# A nanobody interface on bacterial serine O-acetyltransferase

The binder covered a surface of bacterial serine O-acetyltransferase formed by loops, where exposed isoleucines lie among aspartates. It was a 119-residue nanobody (VHH) that used all three complementarity-determining regions (CDRs) and part of its framework. Every structure and every effect on binding described here came from computational prediction, not measurement.

Target sequence: MGKNTVFSHKGLGVVIGHDTIIGDNCKILHNVTIGGRAGIRANPIIGDNVLIGAGAILLGDIIIGNNVKIGAGSVVVKDIPNNQVVVGNPAKPIKK

Starting nanobody: QVQLVESGGGLVQPGGSLRLSCAASGSTSGIELTGWYRQAPGEQRESVASMTRRGYIAYADSVKGRFTISRDNAKNTVALQMNSLKPEDTAVYYCHARVLEGDSFKKYWGQGTQVTVSS

Computed backbone of the complex, before any changes:
Amino acid sequence: MGKNTVFSHKGLGVVIGHDTIIGDNCKILHNVTIGGRAGIRANPIIGDNVLIGAGAILLGDIIIGNNVKIGAGSVVVKDIPNNQVVVGNPAKPIKK
Amino acid sequence: QVQLVESGGGLVQPGGSLRLSCAASGSTSGIELTGWYRQAPGEQRESVASMTRRGYIAYADSVKGRFTISRDNAKNTVALQMNSLKPEDTAVYYCHARVLEGDSFKKYWGQGTQVTVSS
Repeated sequence: MGKNTVFSHKGLGVVIGHDTIIGDNCKILHNVTIGGRAGIRANPIIGDNVLIGAGAILLGDIIIGNNVKIGAGSVVVKDIPNNQVVVGNPAKPIKK
Repeated sequence: QVQLVESGGGLVQPGGSLRLSCAASGSTSGIELTGWYRQAPGEQRESVASMTRRGYIAYADSVKGRFTISRDNAKNTVALQMNSLKPEDTAVYYCHARVLEGDSFKKYWGQGTQVTVSS
């Protein structure tokens, strides 16, 4: 767990796979799930300055870049480049 | 572009040790993550150990306390020290890197090295 990374509501409803890498200055809201996916057994790796909205689900062998914002309830199953804002199921960028 | 070459695999008895090494070459400045994956016949490929550019490390639960990932930046190598090996550790081990090229991550794999733990 990185420096200054915080969990809203003391991590209420958050489920994170053991030994998941989360970088610095992240904010993880309630009811977020971060875990493996069928196929390749690996947890997501999360960079710095990432905001993960309430109820978001991050799954699989993926990397979340720096300065990413993940909208509430989003389902993330692919790598997200730096500086992206993503929403939806499956999550997609909302800036082009 | 990045090339990854593994070495150090082999046959070892239960309880023994092996050290895997992975040499990275090419455009290595963009590497954001290096690590080791393994795949046994009929099994899913799984992450074993990962290290980020900043030195954050993760291990699979099945190897924690027995395996240690380390890096030598001067030699552009990443190593996996595997102690207290069990038959369940038998697999092909792959060096893996994720490289930020522009705004996209690219995935690179080595050819794999066989580790066999058997009496």

Residues are numbered sequentially along each chain, not by an antibody scheme. Mutations always refer to the binder, and each variant was built on and compared with the current lead, initially the starting design.

## The three CDRs and the central isoleucines

The Glu32 to Phe variant, in CDR1, was scored against the current lead, and its predicted binding was far worse. Glu32 had made no stable target contact, and the variant could not be placed on the target with confidence. The contacts offered no explanation.

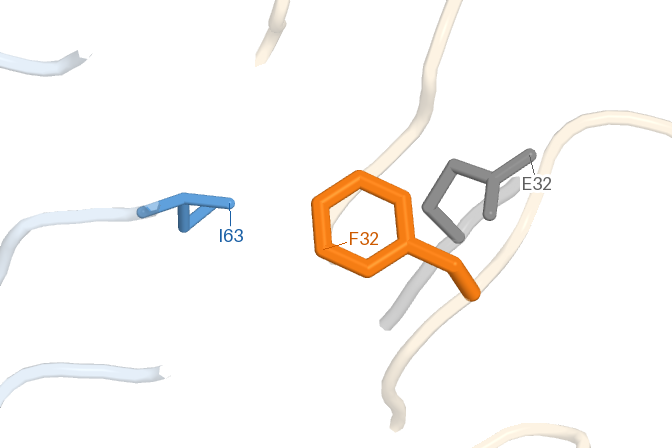
Glu32 to Phe near target Ile63, with the old side chain in gray, the new one in orange and the target in blue. These views use one predicted model apiece and draw its polar contacts as dashes; some don't hold up in repeat predictions, and the text doesn't count them.

The predicted effect of Leu33 to Met in CDR1 with Arg98 to Phe in CDR3 was strongly detrimental. Leu33 had rested against target Ile45, while Arg98 had touched target Ile63 and formed salt bridges with target Asp61 and Asp79. No reliable pose emerged. Phenylalanine cannot form salt bridges, a plausible cause, although the two mutations were not separated.

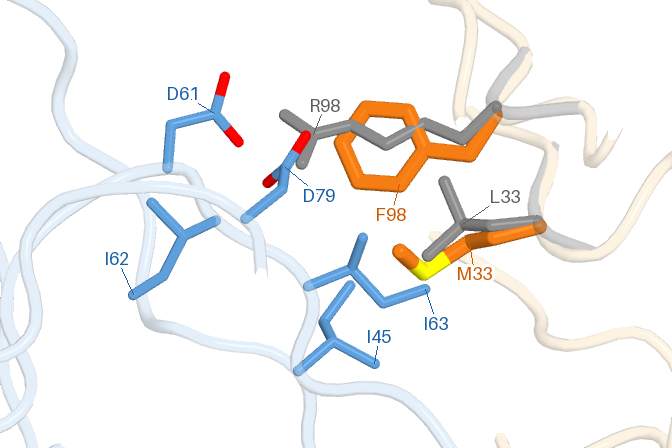
Arg98 to Phe and Leu33 to Met, superposed on the earlier pose, with target Ile45, Asp61, Ile63 and Asp79.

The variant combining Arg54 to Asp in CDR2 with Phe105 to His in CDR3 lost heavily on predicted affinity. Arg54 had paired with target Asp24 and Asp48, and Phe105 had covered target Ile63, Gly65, Ile80 and Pro81. The binding mode became uncertain. An acid facing two acids, a more polar ring on a largely nonpolar patch, or both could have been responsible.

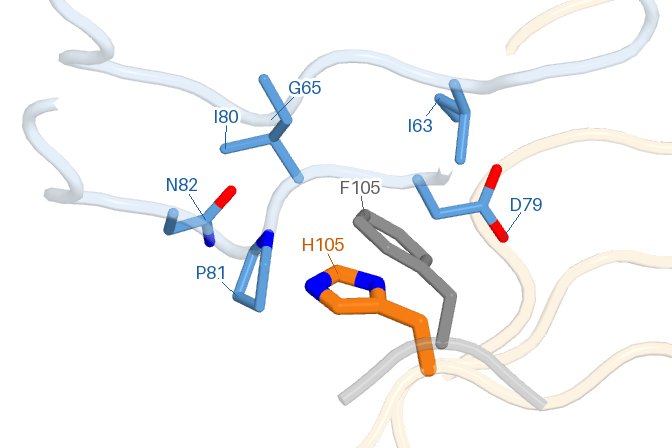
Phe105 to His, superposed on the earlier pose, with target Ile63, Gly65, Ile80 and Pro81.

There was reason to expect that Leu100 to Tyr with Phe105 to Trp, both in CDR3, made binding much stronger. Leu100 had only grazed target Asn82, whereas Tyr100 lay against target Pro81 and Asn82 and hydrogen-bonded to the Asn82 backbone. Trp105 kept contact with target Ile63 and Gly65, reached Asp79 and hydrogen-bonded to the Ile80 backbone. Both residues combine a broad ring with a hydrogen-bond donor, which probably suited this patch of nonpolar surface and exposed backbone. The pair was carried forward as the current lead.

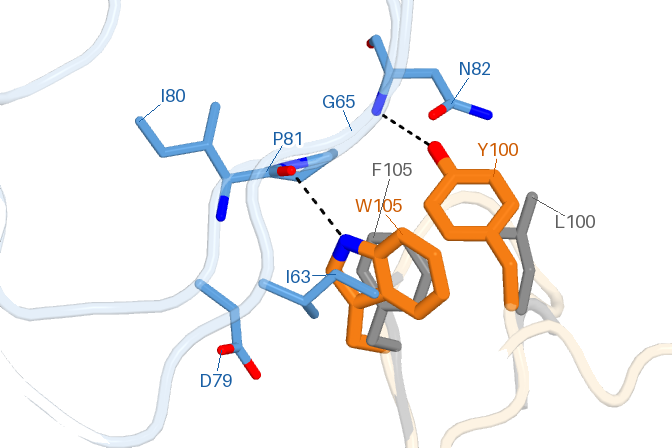
Phe105 to Trp and Leu100 to Tyr with target Ile63, Gly65 and Asp79 through Asn82.

## The aspartates and the neighboring CDR loops

The Arg54 to Lys variant seemed, in the model, to bind more strongly than the current lead. Lysine preserved the salt bridges to target Asp24 and Asp48, and nearby binder Tyr56 gained close contact with Asp24. The slimmer cation may have let CDR2 settle more closely, although the contacts changed little. Lys54 was retained.

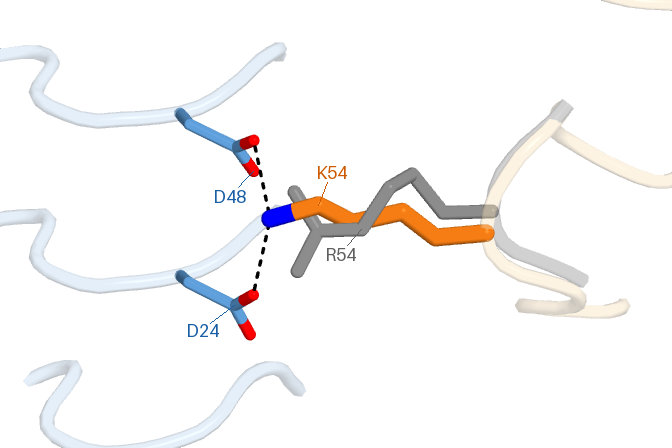
Arg54 to Lys with target Asp24 and Asp48.

Glu32 to Phe, placed this time in the updated lead, appeared highly unfavorable to predicted binding. Neither residue made a lasting target contact. However, framework Tyr37 lost its packing against target Ile40 and Asp61, and the backbone hydrogen bond between binder Arg45 and target Arg41 disappeared. The effect was presumably indirect, perhaps through the shape of CDR1.

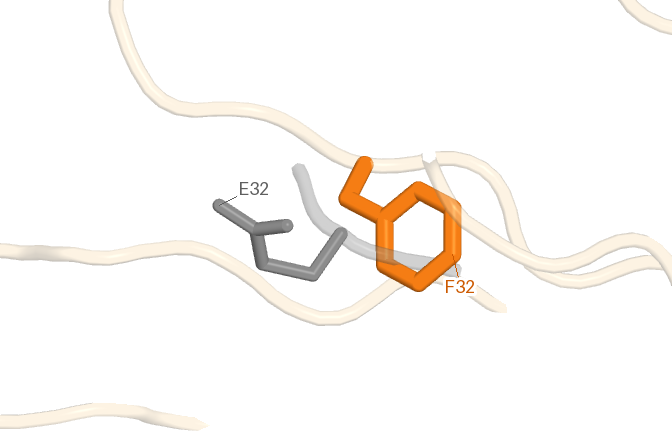
Glu32 to Phe, with the previous binder superposed on the new pose and no target residue near enough to draw.

When the Lys107 to Arg variant in CDR3 was scored against the current lead, its predicted binding was judged better. Lys107 had barely reached target Asp61 and Asp79. Arg107 formed a salt bridge with that Asp61 and a hydrogen bond to its backbone, while binder Arg98 gave up its own bridge to the residue and leaned against target Ile63. The longer, forked side chain probably allowed both interactions at once. This variant became the current lead.

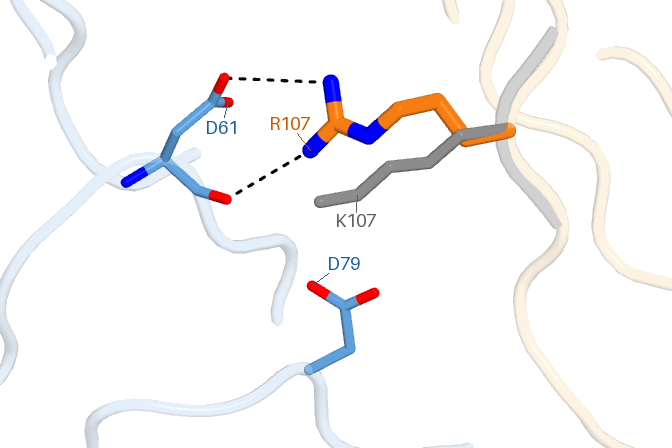
Lys107 to Arg with target Asp61 and Asp79.

The computed effect of Arg107 to His was detrimental. Histidine exchanged the interactions with target Asp61 for a hydrogen bond to target Asp79, and binder Arg98 moved its salt bridge from Asp79 to Asp61. A shorter, mostly neutral side chain apparently could not replace arginine between these acids.

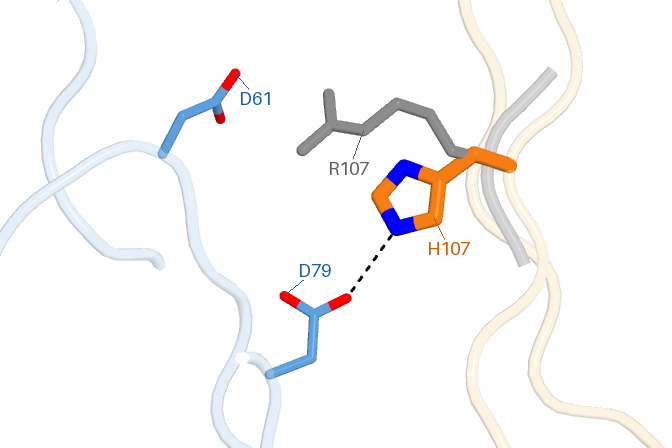
Arg107 to His with target Asp61 and Asp79.

## CDR3 from Asp61 to Asn82 of the target, and its CDR2 and CDR1 neighbors

Against the current lead, the Tyr100 to Arg variant lost by a wide margin on predicted affinity. Arginine only brushed target Asn82, giving up the Pro81 contact and the backbone hydrogen bond. Binder Arg98 and Arg107 also swapped aspartate partners. Added positive charge was evidently no substitute for a ring at this uncharged spot.

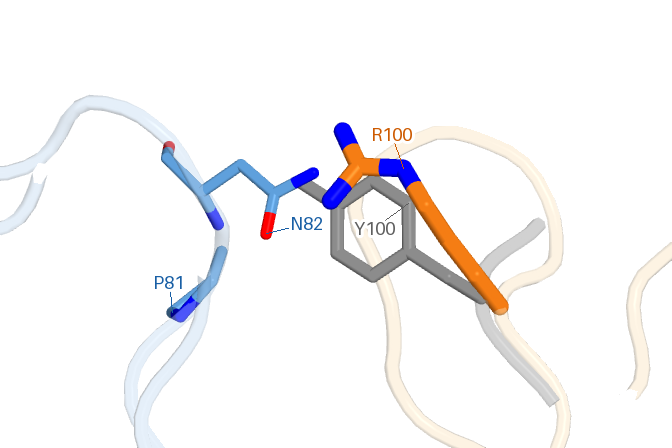
Tyr100 to Arg with target Pro81 and Asn82.

Arg107 to Asp was expected to make binding much weaker. The salt bridge and hydrogen bond to target Asp61 vanished, and the new carboxylate sat close to target Asp79. Repulsion between like charges probably explained why the penalty exceeded that of histidine.

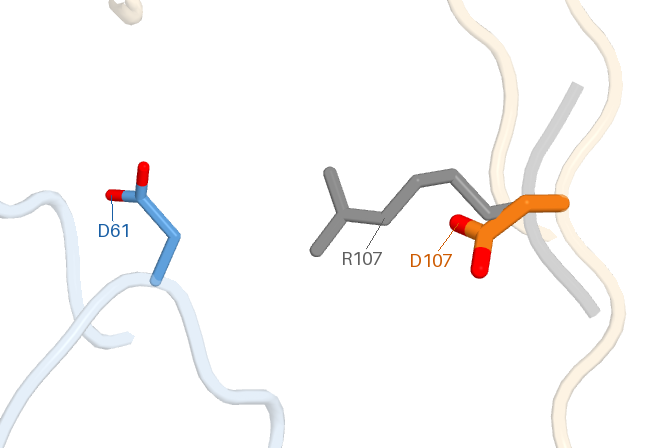
Arg107 to Asp with target Asp61.

The variant carrying Ala58 to Met in CDR2 and Arg98 to Leu seemed to bind far less strongly in the prediction. Met58 touched the same target residues as alanine, Asp19 and Ile21. Leu98 kept contact with target Ile63 but could not bridge to Asp79, which binder Arg107 took over. Either the lost charge or the added bulk could have contributed.

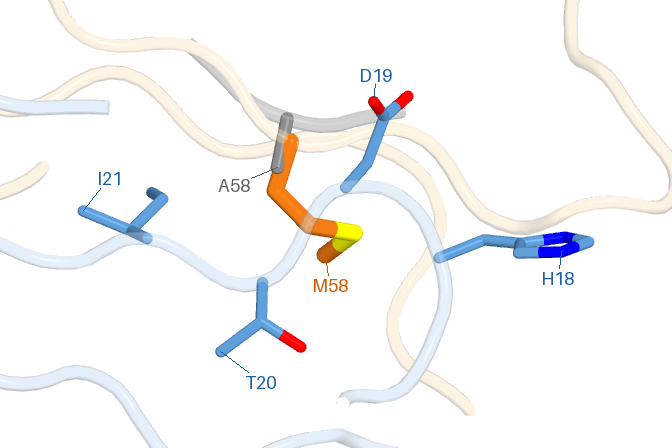
Ala58 to Met with target His18, Asp19, Thr20 and Ile21.

Placed in the current lead, Tyr100 to Gln appeared unfavorable to modelled binding. Glutamine reproduced the contacts with target Pro81 and Asn82, including the backbone hydrogen bond, although the distant link between binder Arg45 and target Arg41 was lost. Keeping the local contacts may explain why it cost less than arginine, and the remaining deficit suggested that the aromatic face also mattered.

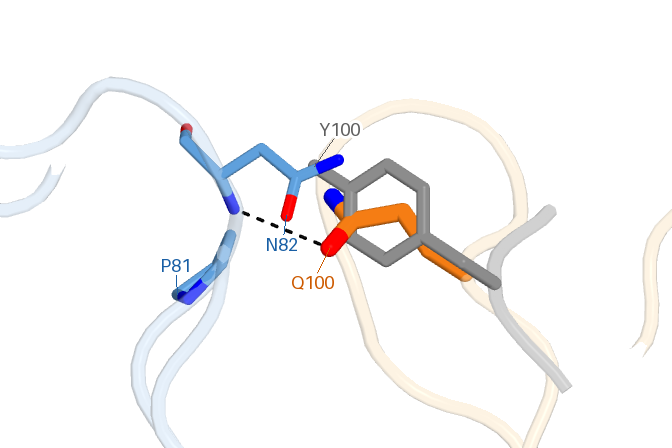
Tyr100 to Gln with target Pro81 and Asn82.

The variant with Leu33 to Ile and Lys54 to Ile was compared with the current lead, and its predicted binding was worse. Ile33 added target Ile63 to the existing Ile45 contact. Ile54 lost the salt bridges to target Asp24 and Asp48 and scarcely reached Asp24. The lost charge pairing may have outweighed the extra nonpolar contact, but neither mutation was tested alone.

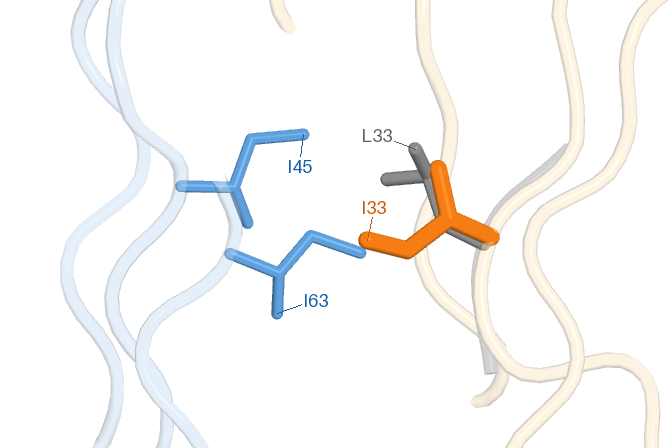
Leu33 to Ile with target Ile45 and Ile63.

## CDR2 and the target's N-terminal region

The effect of Tyr56 to Arg on predicted binding was neutral. Tyrosine had lain against target Gly2 and Asp24 and hydrogen-bonded to the latter. Arginine instead touched target Ile21 and formed a salt bridge with Asp24. One way of engaging this acid apparently compensated for the other, and Tyr56 was kept.

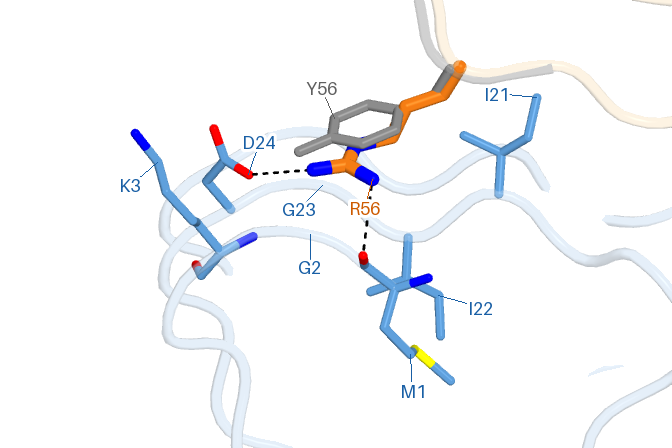
Tyr56 to Arg with target Gly2, Ile21 and Asp24.

The variant pairing Ala58 to Asp with Tyr100 to Leu fell far behind on predicted affinity. Asp58 still touched target Asp19 and Ile21 but brought a negative charge beside Asp19. Leu100 kept contact with target Asn82 while losing Pro81 and the backbone hydrogen bond. Both changes were plausible liabilities, and their shares could not be assigned.

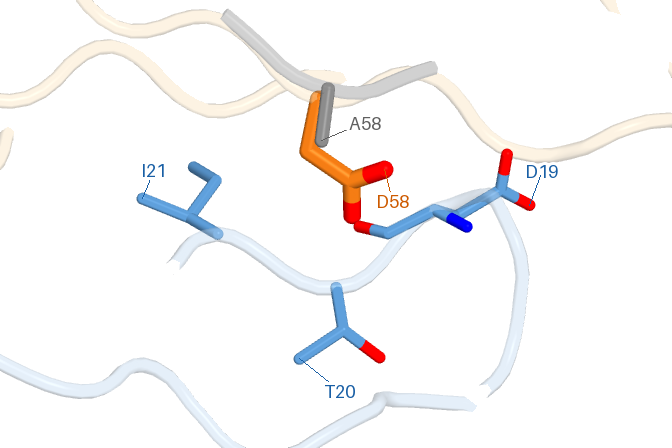
Ala58 to Asp with target Asp19, Thr20 and Ile21.

## The surface around target Ile63 and Asp19

There was reason to expect much weaker binding from Trp105 to Ile. Isoleucine contacted target Ile63 and Pro81 but lost Gly65, Asp79 and the hydrogen bond to the Ile80 backbone. Binder Tyr100 also came away from Pro81. Hydrophobicity alone therefore seemed insufficient at this position.

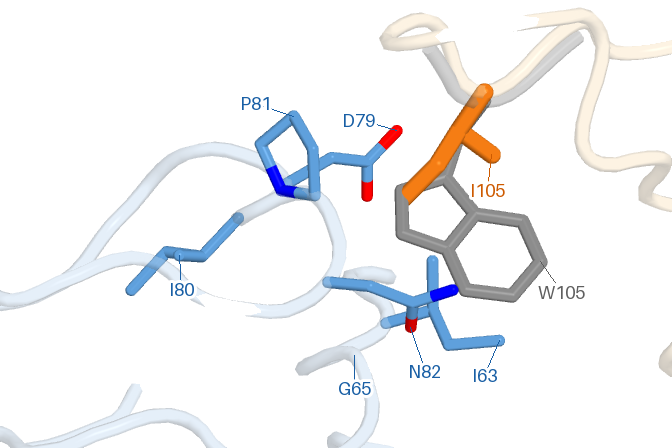
Trp105 to Ile with target Ile63, Gly65 and Asp79 through Asn82.

The Trp105 to Val variant was modelled to bind far less strongly than the current lead. Valine touched target Ile63, Asp79 and Pro81 but neither covered Gly65 nor bonded to Ile80. Binder framework residues Arg45, Glu46 and Ser47 also lost their interactions with target Arg41. As with isoleucine, a small branched side chain probably could not stand in for the indole ring.

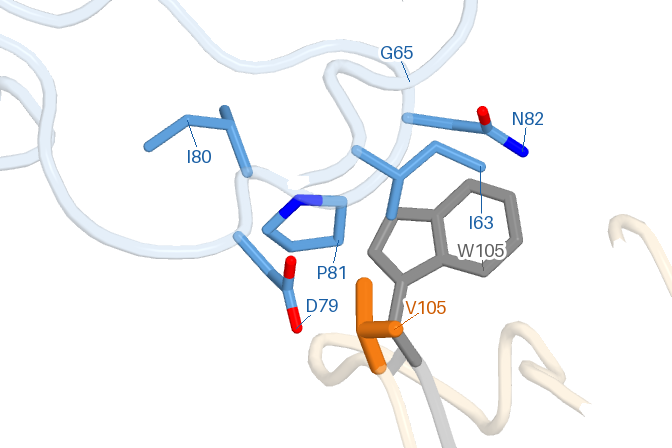
Trp105 to Val with target Ile63, Gly65 and Asp79 through Asn82.

Arg98 to Lys, when placed in the current lead, appeared strongly unfavorable to predicted binding. The binder adopted a different pose, in which Lys98 touched target Ile45 and paired with target Asp61, replacing arginine's contacts with Ile63 and Asp79. The charge was unchanged, so the reach and flat guanidinium group of arginine may have helped set the orientation.

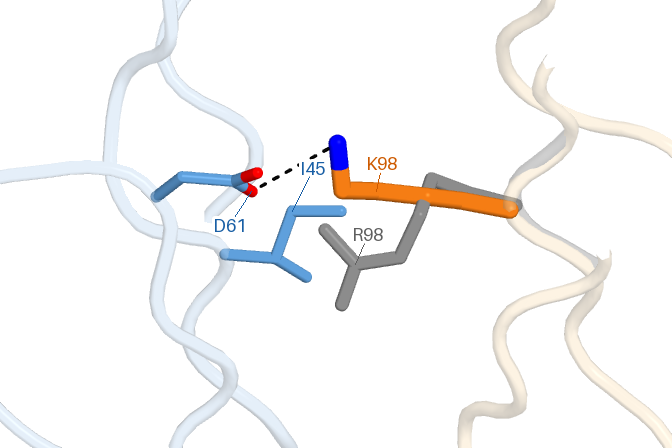
Arg98 to Lys with target Ile45 and Asp61, the previous binder superposed on the new pose.

The variant with Leu33 to Met and Tyr56 to Asn was scored against the current lead, and its computed binding was far worse. Met33 did not hold the contact with target Ile45. Asn56 left target Gly2 and Asp24 and hydrogen-bonded to target Asp19, which lost its salt bridge with binder Lys64. Either mutation could have loosened the interface.

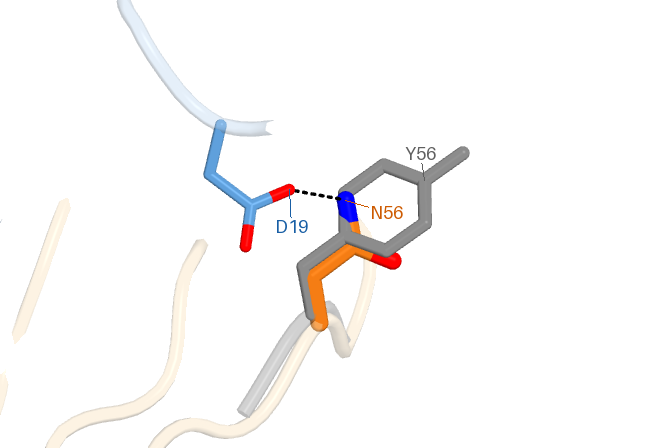
Tyr56 to Asn with target Asp19, the previous binder superposed on the new pose.

## The complete interface

The best design carried Arg54 to Lys, Leu100 to Tyr, Phe105 to Trp and Lys107 to Arg. Its predicted binding was far better than that of the starting nanobody, and its interface was modelled with confidence.

Final nanobody: QVQLVESGGGLVQPGGSLRLSCAASGSTSGIELTGWYRQAPGEQRESVASMTRKGYIAYADSVKGRFTISRDNAKNTVALQMNSLKPEDTAVYYCHARVYEGDSWKRYWGQGTQVTVSS

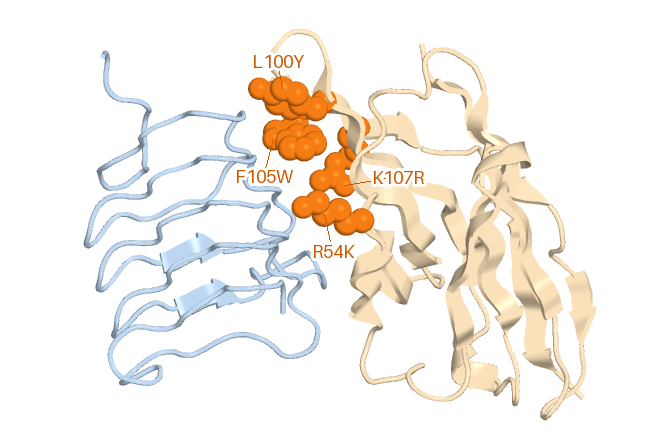
The final complex, with the target in pale blue, the binder in pale orange and the side chains that differ from the start as orange spheres.

The predictions favored large aromatic residues with hydrogen-bond donors in CDR3: Trp105 over target Ile63 and Gly65, bonded to the Ile80 backbone, and Tyr100 against target Pro81 and Asn82. They also favored cations facing the target's aspartates, with Arg98 at Asp79, Arg107 at Asp61 and Lys54 at Asp24 and Asp48. The choice of cation mattered, since arginine was preferred at 98 and 107 and lysine at 54. Position 56 accepted tyrosine or arginine, both of which engaged target Asp24.

Binder Leu33 and Ala58 supplied nonpolar contacts with target Ile45 and Ile21, respectively, although neither was varied alone. The framework's backbone bonds to target Arg41 appeared worth preserving, because the one from Arg45 was missing in many variants predicted to be weaker. The predictions argued against acids beside the target's aspartates, aliphatic residues at 105, arginine or glutamine at 100, and phenylalanine in place of Glu32, even though that residue made no stable target contact.